Client: The target is a PAS domain-containing protein from Eubacteriales: MNDRLFCQIIDFFPYPIAIFTPQYNITLVNRAFETEIRRYALDPGNEAIRILLYKITDMQLATGVTRVFAGDTFFLEDLKNPFAMFSGITKQSATQPDRFHKAVIFPLSADNKRITHGVIVFMP

The starting minibinder is: SKEEFAARQFPGNDMVDQLLRNLLIILMNEFDGGVEEIINRAADPRVEPGADDEDDDEQDDNPLRRFIRAVVRMARRMGLVFYFEDGELIVERR

Modelled complex:
């Protein structure tokens, strides 16, 4: 995952991208993701960002982040407040207008044997 | 399997290959076409990058088209070439 080219590619993508493990730790994000979470008046600092499954209210989003590790890809639409699932984002921040209403969740394998990472891409 | 075959062809960049294939699939699903042409044009050594500056001067500025061009140009400088053949994305290391 620490390939320099990999990081450069996601930083070129204009919309937020986050990469997560089966334990729901965020291991890598792009600059668009960093920019978006700063809108929620949060300081990510050096605290690890996690996906908090209990905060996901949208059934399709919950299905996507859990079943991606079975190898499926999910195209999600009509999302409301999808960033609320990340640790450190509070309900007070949820009054911000949503900018991203679509997402795609797809799997990655570091070893070509099992799915080791999920990727979520947010789109307007 | 095709996944095992592809991994054997690009062993040093397997995660990058998976990332690019998925991002390009997303772009193909979100646009009314043109992604394949952009990639193939950027892969053609006879096409200068400046020839596409007209898209930057238009009022219809599409940041995803800029992404495709930037990634293909960057990868080519690093010895990685992308193109479409018969609707499939081909990735070659030079």
């Amino acid at each position: 995952m620490n390939d320099r080219l990999f990081c450069q590619i996601i930083d070129f993508f204009p919309y937020p991208i986050a990469i997560f493990t089966p334990q729901y730790n965020i291991t890598l994000v792009n600059r668009a993701f960093e920019t978006e979470i700063r809108r929620y008046a949060l300081d990510p600092g050096n605290e690890a960002i996690r996906i908090l499954l209990y905060k996901i209210t949208d059934m399709q989003l919950a299905t996507g982040v859990t079943r991606v590790f079975a190898g499926d890809t999910f195209f999600l639409e009509d999302l409301k407040n999808p960033f609320a699932m990340f640790s450190g984002i509070t309900k007070q921040s949820a009054t911000q207008p949503d900018r991203f209403h679509k997402a795609v969740i797809f799997p990655l394998s570091a070893d070509n044997k099992r799915i080791t990472h999920g990727v979520i891409v947010f789109m307007p | 399997s095709k996944e095992e075959f592809a991994a054997r062809q690009f062993p040093g960049n397997d995660m990058v290959d998976q990332l690019l294939r998925n991002l390009l699939i997303i772009l193909m699903n979100e646009f009314d076409g043109g992604v394949e042409e952009i990639i193939n044009r950027a892969a053609d050594p006879r096409v200068e990058p400046g020839a596409d500056d007209e898209d930057d001067d238009e009022q219809d500025d599409n940041p995803l088209r800029r992404f495709i061009r930037a990634v293909v140009r960057m990868a080519r400088r690093m010895g990685l070439v992308f193109y479409f053949e018969d609707g499939e994305l081909i990735v070659e290391r030079r």

Consultant: Every structure and binding change here is predicted by a computational model, not measured.

Client: If we introduce Q18E+L19I, should we expect the binder to improve? Its Gln18 hydrogen-bonds to the backbone of target Ser109, and its Leu19 rests against target Phe6, Ile9 and Ile10.

Consultant: No, expect no meaningful change, so the starting design remains the current lead. Glu18 loses the hydrogen bond and meets target Leu108, while Ile19 touches target Phe6 and Leu108. The binder shifts, and a new salt bridge from its Arg8 to target Asp11 may offset the losses.

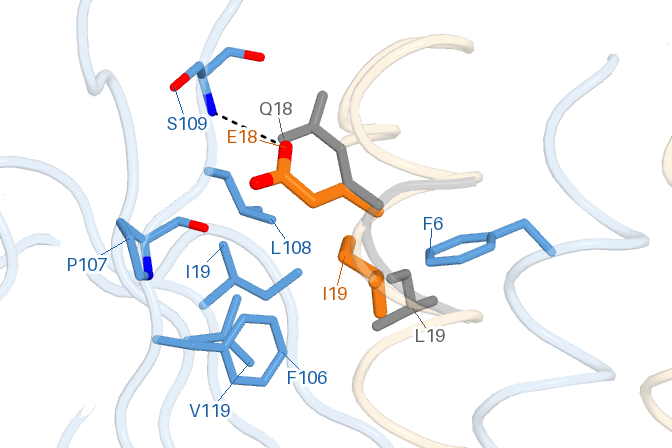
Q18E+L19I near target Phe6, Leu108 and Ser109, with old side chains gray, new ones orange and target residues blue. Dashes in these pictures mark polar contacts in a single prediction; a bond that most other predictions lack is treated as absent in the text.

Client: Binder Asn29 touches target Phe75, while Val81, on a binder strand, has no steady partner. N29R+V81R would impair recognition: true?

Consultant: Not true; predicted recognition stays steady, and neither swap is kept. Arg29 still touches Phe75 and Arg81 finds no partner, which may explain the tie.

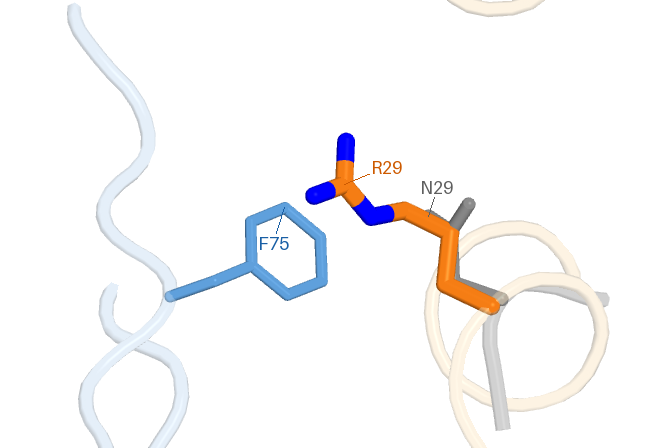
N29R beside target Phe75.

Client: If the binder carries M15Y+E30Q, does binding get stronger? Its Met15 contacts target Met1, Phe6, Leu108, Ser109 and Ala110. Its loop residue Glu30 forms a salt bridge with target Lys102 and touches Met123.

Consultant: No, it is predicted to weaken. Tyr15 reaches target His117 but leaves Met1 and Ser109, and Gln30 keeps only Met123. Either the bulky ring or the lost charge pair could be responsible.

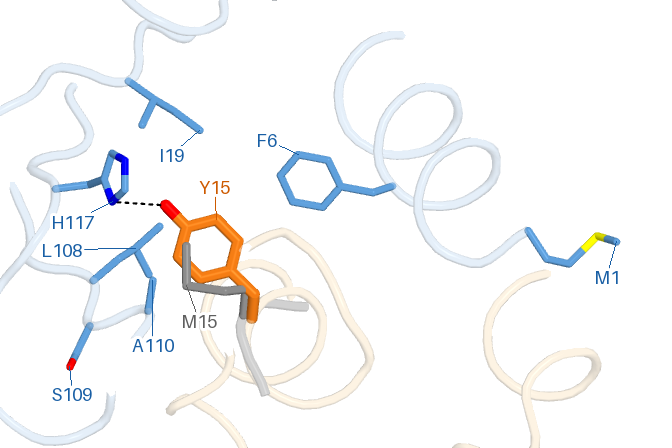
M15Y among target Met1, Phe6, Leu108 and His117.

Client: Does M15L+L20A represent an improvement? Both sit in the binder's second helix, where Met15 has those same partners and Leu20 leans on target Ile9.

Consultant: Yes, a large predicted improvement, and this becomes the current lead. Leu15 holds target Met1, Phe6 and Ala110, while Ala20 has no steady contact. The binder resettles, bringing its Ile25 to target Phe75 and its Pro63 to target Tyr15. Leucine's lower flexibility or the room left by alanine may help, but this step cannot separate them.

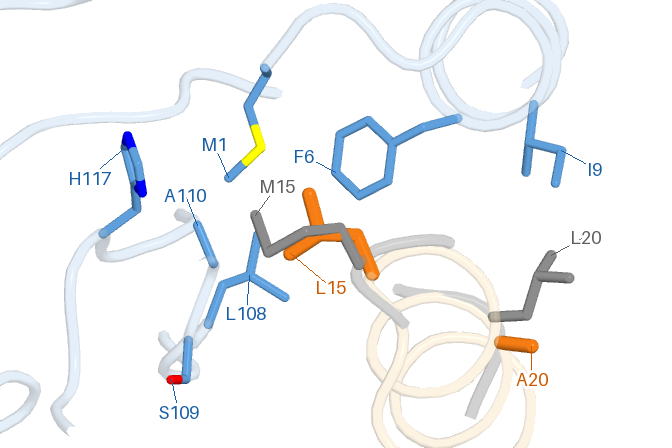
M15L+L20A near target Met1, Phe6, Ile9 and Ala110.

Client: Is L27Q+R46S an improvement or a regression over the current lead? Neither Leu27, in the binder's second helix, nor Arg46, in a binder loop, steadily touches the target.

Consultant: A large predicted regression. Gln27 only grazes target Phe13, Ser46 has no partner, and the new contacts of binder Ile25 and Pro63 disappear. A polar amide may sit poorly beside that aromatic ring, though the loop swap could matter too.

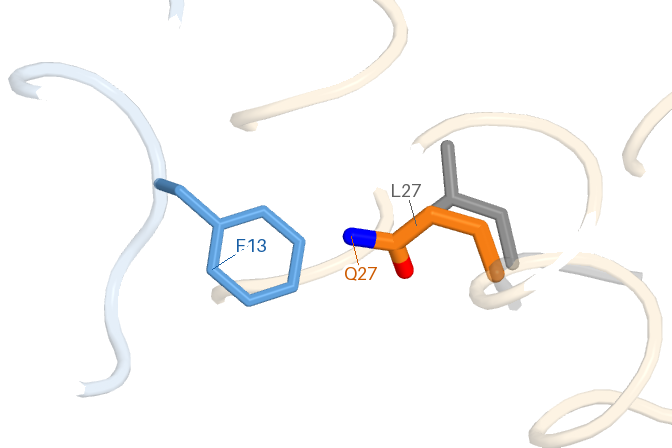
L27Q beside target Phe13.

Client: Should we expect improvement from V16L+E30Q? Binder Val16 lies against target Leu5 and Phe6, and binder Glu30 still pairs with target Lys102.

Consultant: No, expect a steep decline. The binder moves, Leu16 keeps only Phe6, and Gln30 loses steady contact. Both steps containing E30Q fare worse, suggesting that the salt bridge matters, although neither tests it alone.

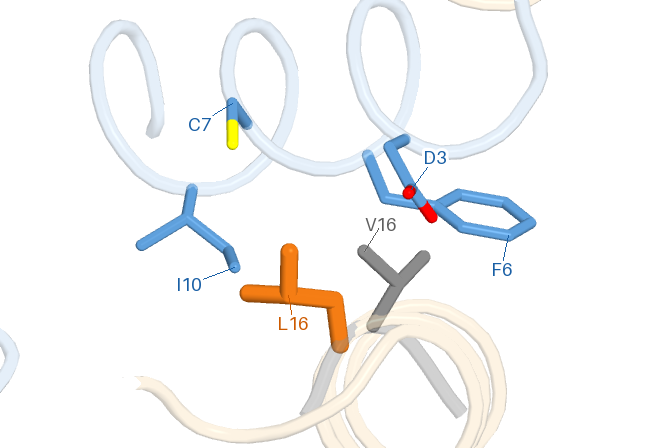
V16L near target Phe6 and Ile10, with the old binder laid onto the new pose.

Client: Binder Gln18 touches target Leu108 and hydrogen-bonds to the Ser109 backbone, while binder Asn22 rests on target Phe106. Is it true that Q18P+N22S would impair recognition?

Consultant: True, predicted recognition is badly impaired. No reliable bound arrangement emerges, so the new contacts are unknown. Proline lacks the backbone hydrogen that helices use for bonding and may distort this one, while serine may be too short for Phe106.

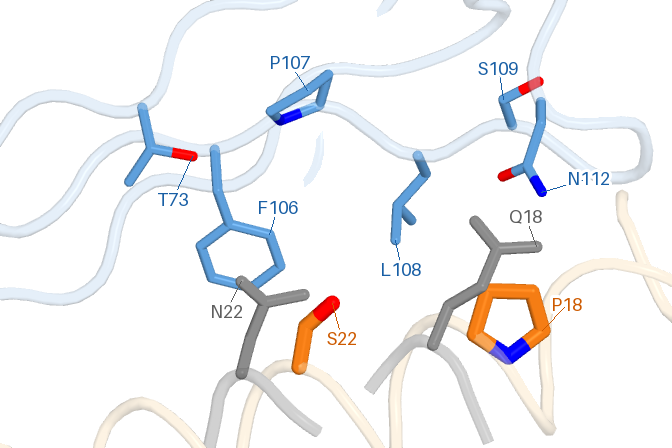
Q18P+N22S near target Phe106, Leu108 and Ser109.

Client: Would L19V+M74R strengthen binding? Binder Leu19 covers target Phe6, Ile9 and Ile10. Met74, in the binder's fourth helix, meets Leu5, Gln8 and Phe12 on the same target helix.

Consultant: No, modelled binding weakens sharply. In a shifted pose, Val19 trades Ile9 and Ile10 for target Leu108, and Arg74 loses Phe12. Isoleucine makes the same trade in the first step with no net loss, so the cost may come from valine's smaller size or from arginine's charge on an oily surface.

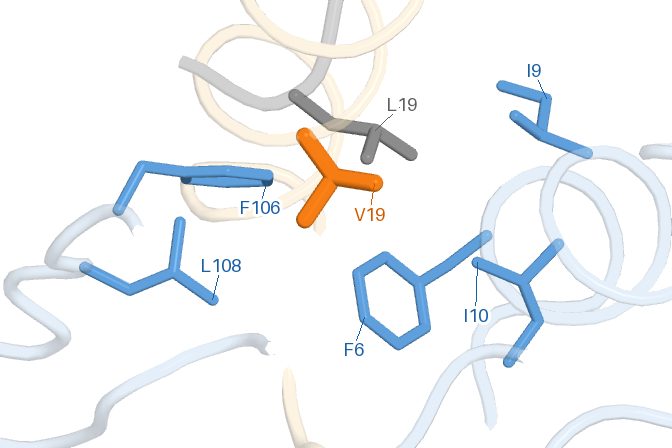
L19V among target Phe6, Ile9, Ile10 and Leu108.

Client: Is I26V+L64T an improvement? Binder Ile26 sits on the target's strands at Val104, Val121 and Met123, and binder Leu64 on its loop at Phe13, Pro14 and Tyr15.

Consultant: No, a large computed regression. Val26 exchanges Val121 for target Phe13, and Thr64 moves to target Gln8 and Phe12, hydrogen-bonding to the former. That bond apparently cannot make up for trimming two hydrophobic side chains.

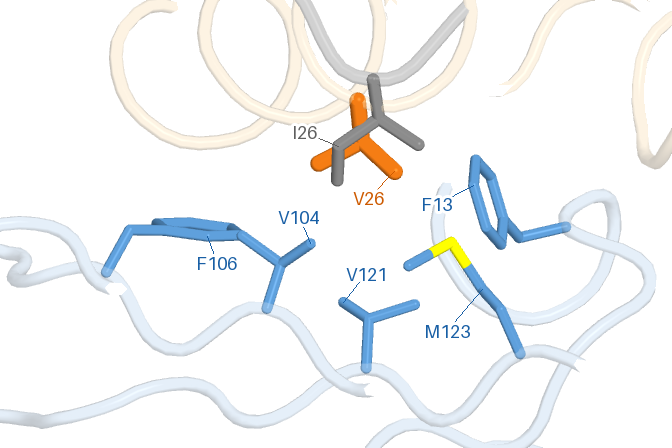
I26V among target Phe13, Val104, Val121 and Met123.

Client: Binder Leu15 touches target Met1, Phe6 and Ala110, and binder Ala70 touches target Phe12. Is L15F+A70L an improvement or a regression?

Consultant: A predicted regression. Phe15 adds target Leu108, Ser109 and His117, while Leu70 loses Phe12. Either larger side chain may fit awkwardly; touching more residues need not mean fitting better.

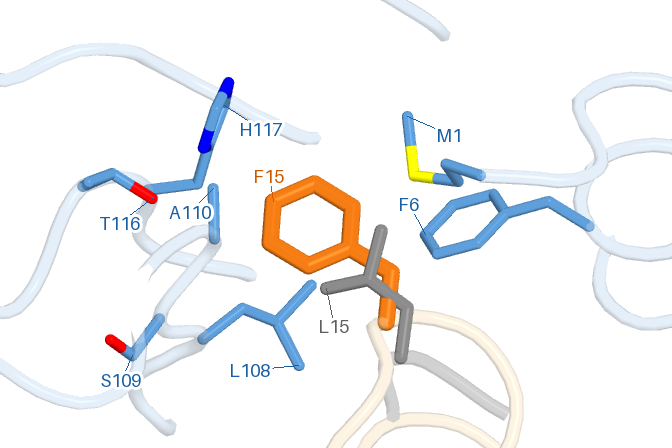
L15F among target Phe6, Leu108, Ser109 and His117.

Client: If we introduce L19R+L64F, should the binder improve? Its Leu19 contacts target Phe6, Ile9 and Ile10, and its Leu64 contacts target Phe13, Pro14 and Tyr15.

Consultant: No, expect a severe decline, with no dependable placement on the target. Burying arginine's charge among hydrophobic residues is a plausible cause, though the new ring might also crowd the target loop.

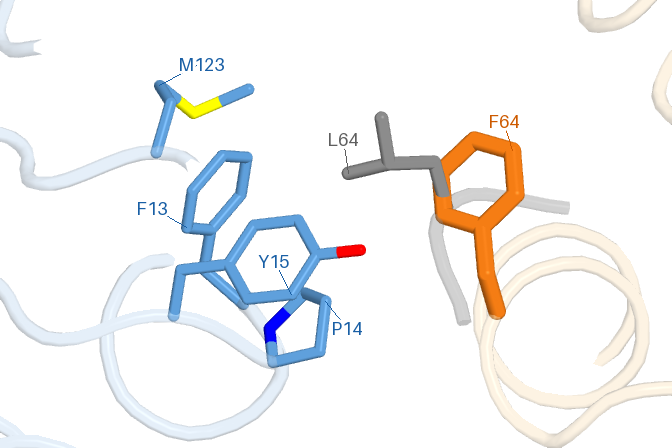
L64F near target Phe13, Pro14 and Tyr15, with the variant laid onto the earlier design's pose.

Client: Binder Ile26 meets target Val104, Val121 and Met123, and binder Phe67 meets target Ile9, Phe12, Phe13 and Pro14. I26W+F67W would impair recognition: true?

Consultant: True, it is expected to suffer greatly. The complex is too uncertain to read contacts from, but two tryptophans may be more than these surfaces can accommodate.

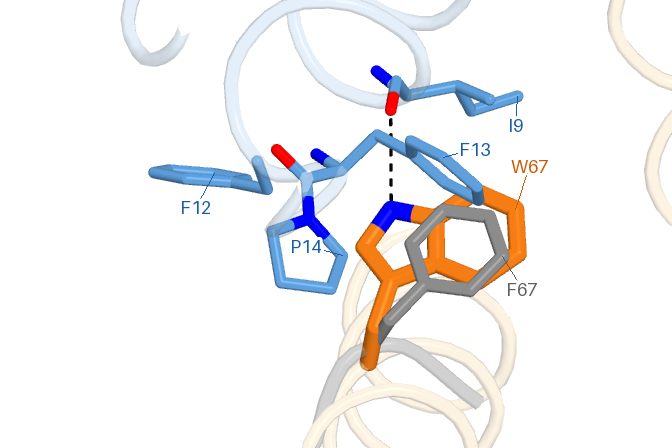
F67W among target Ile9, Phe12, Phe13 and Pro14.

Client: With L15K+Q18L, would binding get stronger? Binder Leu15 lies against target Met1, Phe6 and Ala110, and binder Gln18 bonds to the backbone of target Ser109.

Consultant: No, it is predicted to be much weaker. Lys15 forms a salt bridge with target Asp3 and keeps Phe6, but loses Met1 and Ala110. Leu18 merely brushes target Leu108 and Ser109. The new charge pair probably cannot repay the lost packing and hydrogen bond.

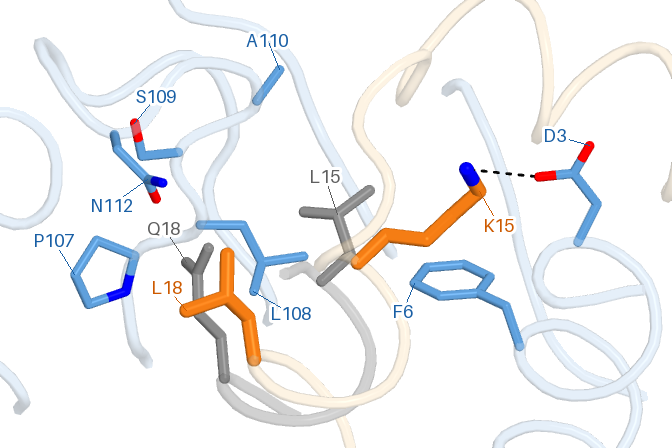
L15K+Q18L near target Asp3, Phe6, Leu108 and Ser109.

Client: Does Q9F+F31P represent an improvement? Gln9 is in the binder's first helix and Phe31 in the loop after its second, and neither has a steady target contact.

Consultant: Yes, a predicted improvement, so both swaps join M15L+L20A in the current lead. Neither new residue steadily touches the target, yet the pose changes. Binder Ile26 gains target Phe106, binder Leu27 gains target Phe13, and binder Asn29 regains target Phe75. The binder's third helix now lies along target Asp11 through Tyr15, while its Leu64 sits on target Ile9 and Phe12. The effect seems indirect: proline may reshape the loop, or Phe9 may alter the binder's internal packing.

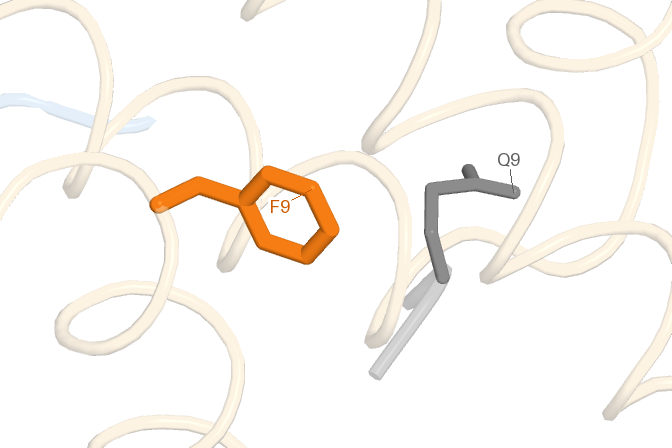
Q9F, with the old binder laid onto the new pose and no target residue close enough to draw.

Client: Binder loop residues Arg46 and Glu48 have no lasting target contact. Is R46S+E48A an improvement or a regression?

Consultant: A large predicted regression. The replacements also lack partners, yet binder Asn29 loses target Phe75 and binder Ile38 loses target Phe13. Contacts at the swapped positions do not explain this.

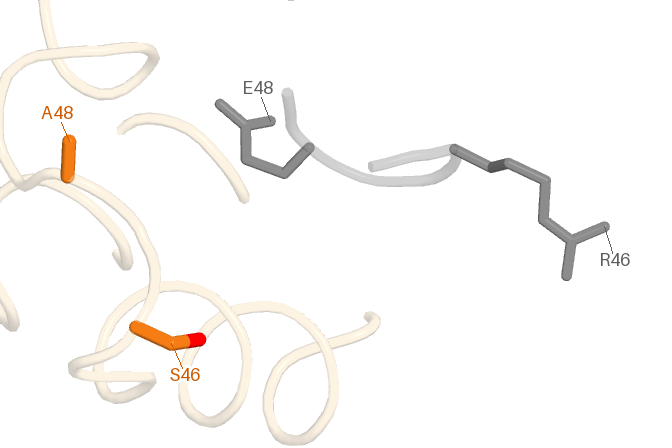
R46S+E48A, with the old binder laid onto the new pose and no target residue near enough to show.

Client: Should we expect L15F+R41I to help? Binder Leu15 now touches target Met1, Phe6, Leu108 and Ala110. Arg41, in the binder's third helix, hydrogen-bonds to the backbone of target Asp11 and Phe12.

Consultant: No, expect a large decline. Phe15 trades Met1 for target His117, Ile41 has no steady partner, and the pose shifts. Isoleucine's side chain cannot make those hydrogen bonds, a likely cost, though every step placing a ring at binder position 15 also fares worse.

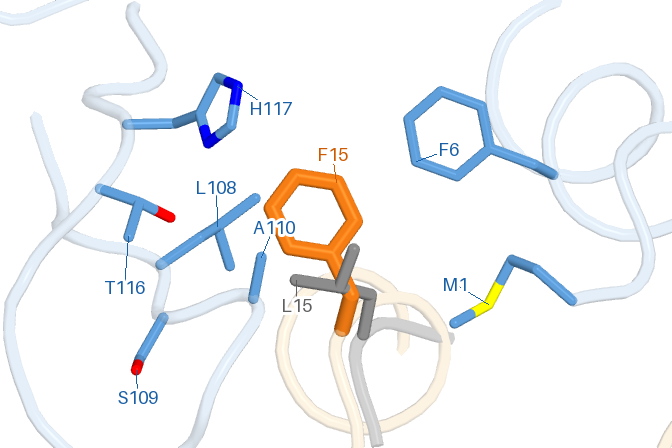
L15F near target Met1, Phe6, Ala110 and His117.

Client: Binder Leu19 nestles against target Phe6, Ile9 and Ile10, and binder Glu37 against target Pro14. Is it true that L19Y+E37P would impair recognition?

Consultant: True, modelled recognition drops steeply, and no trustworthy pose emerges. Tyrosine may be too large for leucine's place, and proline may disturb the binder's third helix.

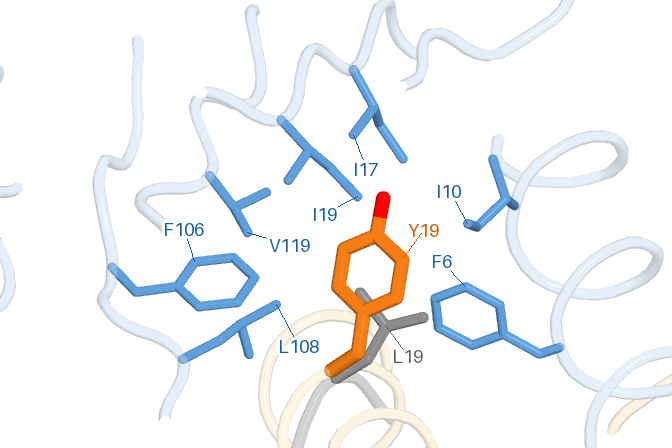
L19Y among target Phe6, Ile10, Phe106 and Leu108.

Client: If the binder carries G33D+P63D, does binding strengthen? Its loop residue Gly33 skims target Tyr15, and its Pro63, in the fourth helix, touches target Leu5.

Consultant: No, it is predicted to weaken greatly. Asp33 has no steady contact, while Asp63 moves to target Pro14 and hydrogen-bonds to Tyr15. Binder Glu37 loses Pro14 and binder Leu15 loses target Met1, so the rearrangement may cost more than the new bond returns.

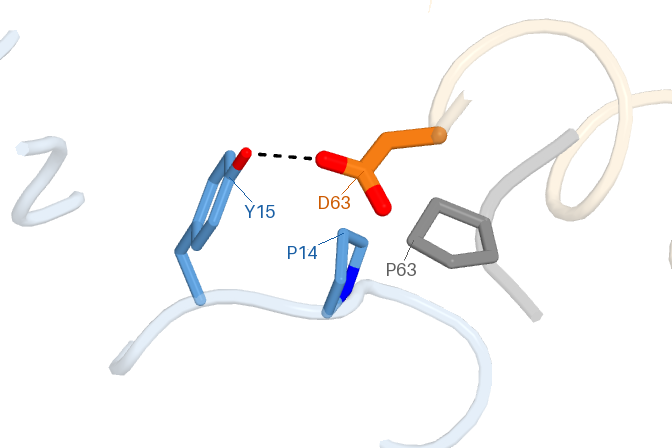
P63D near target Pro14 and Tyr15, with the old binder laid onto the new pose.

Client: Which design comes out best overall?

Consultant: The one carrying Q9F+M15L+L20A+F31P, with a confidently modelled interface and far better predicted binding than the start: SKEEFAARFFPGNDLVDQLARNLLIILMNEPDGGVEEIINRAADPRVEPGADDEDDDEQDDNPLRRFIRAVVRMARRMGLVFYFEDGELIVERR

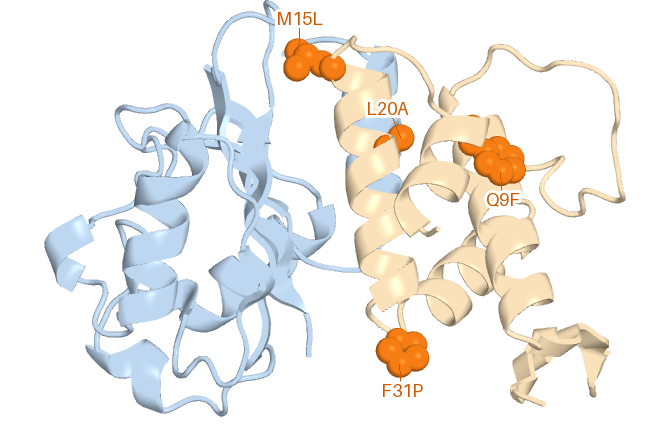
The whole final complex, with the target pale blue, the binder pale orange and side chains that differ from the start as orange spheres.

Client: What does this target want from a binder?

Consultant: The predictions favor medium-sized hydrophobic side chains along the binder's second helix. Its Leu15, Val16 and Leu19 gather around target Phe6, its Leu23 and Leu27 meet target Phe13, and its Ile26 covers target Val104, Phe106, Val121 and Met123. Binder Ile38, Leu64, Phe67 and Ile68 together cover the patch formed by target Ile9, Phe12, Phe13 and Pro14.

Around that core, the favored design has binder Gln18 bonding to the backbone of target Ser109, binder Glu30 pairing with target Lys102, and binder Arg41 bonding to the backbone of target Asp11 and Phe12. It also keeps its own Phe9, Ala20 and Pro31, none a steady contact.

The predictions argue against rings or charge at binder position 15, arginine or tyrosine at 19, resizing Ile26, proline at 18 or 37, and assuming that loop residues such as Arg46 are free to change. Since every swap comes paired with another, these preferences for single positions remain inferences.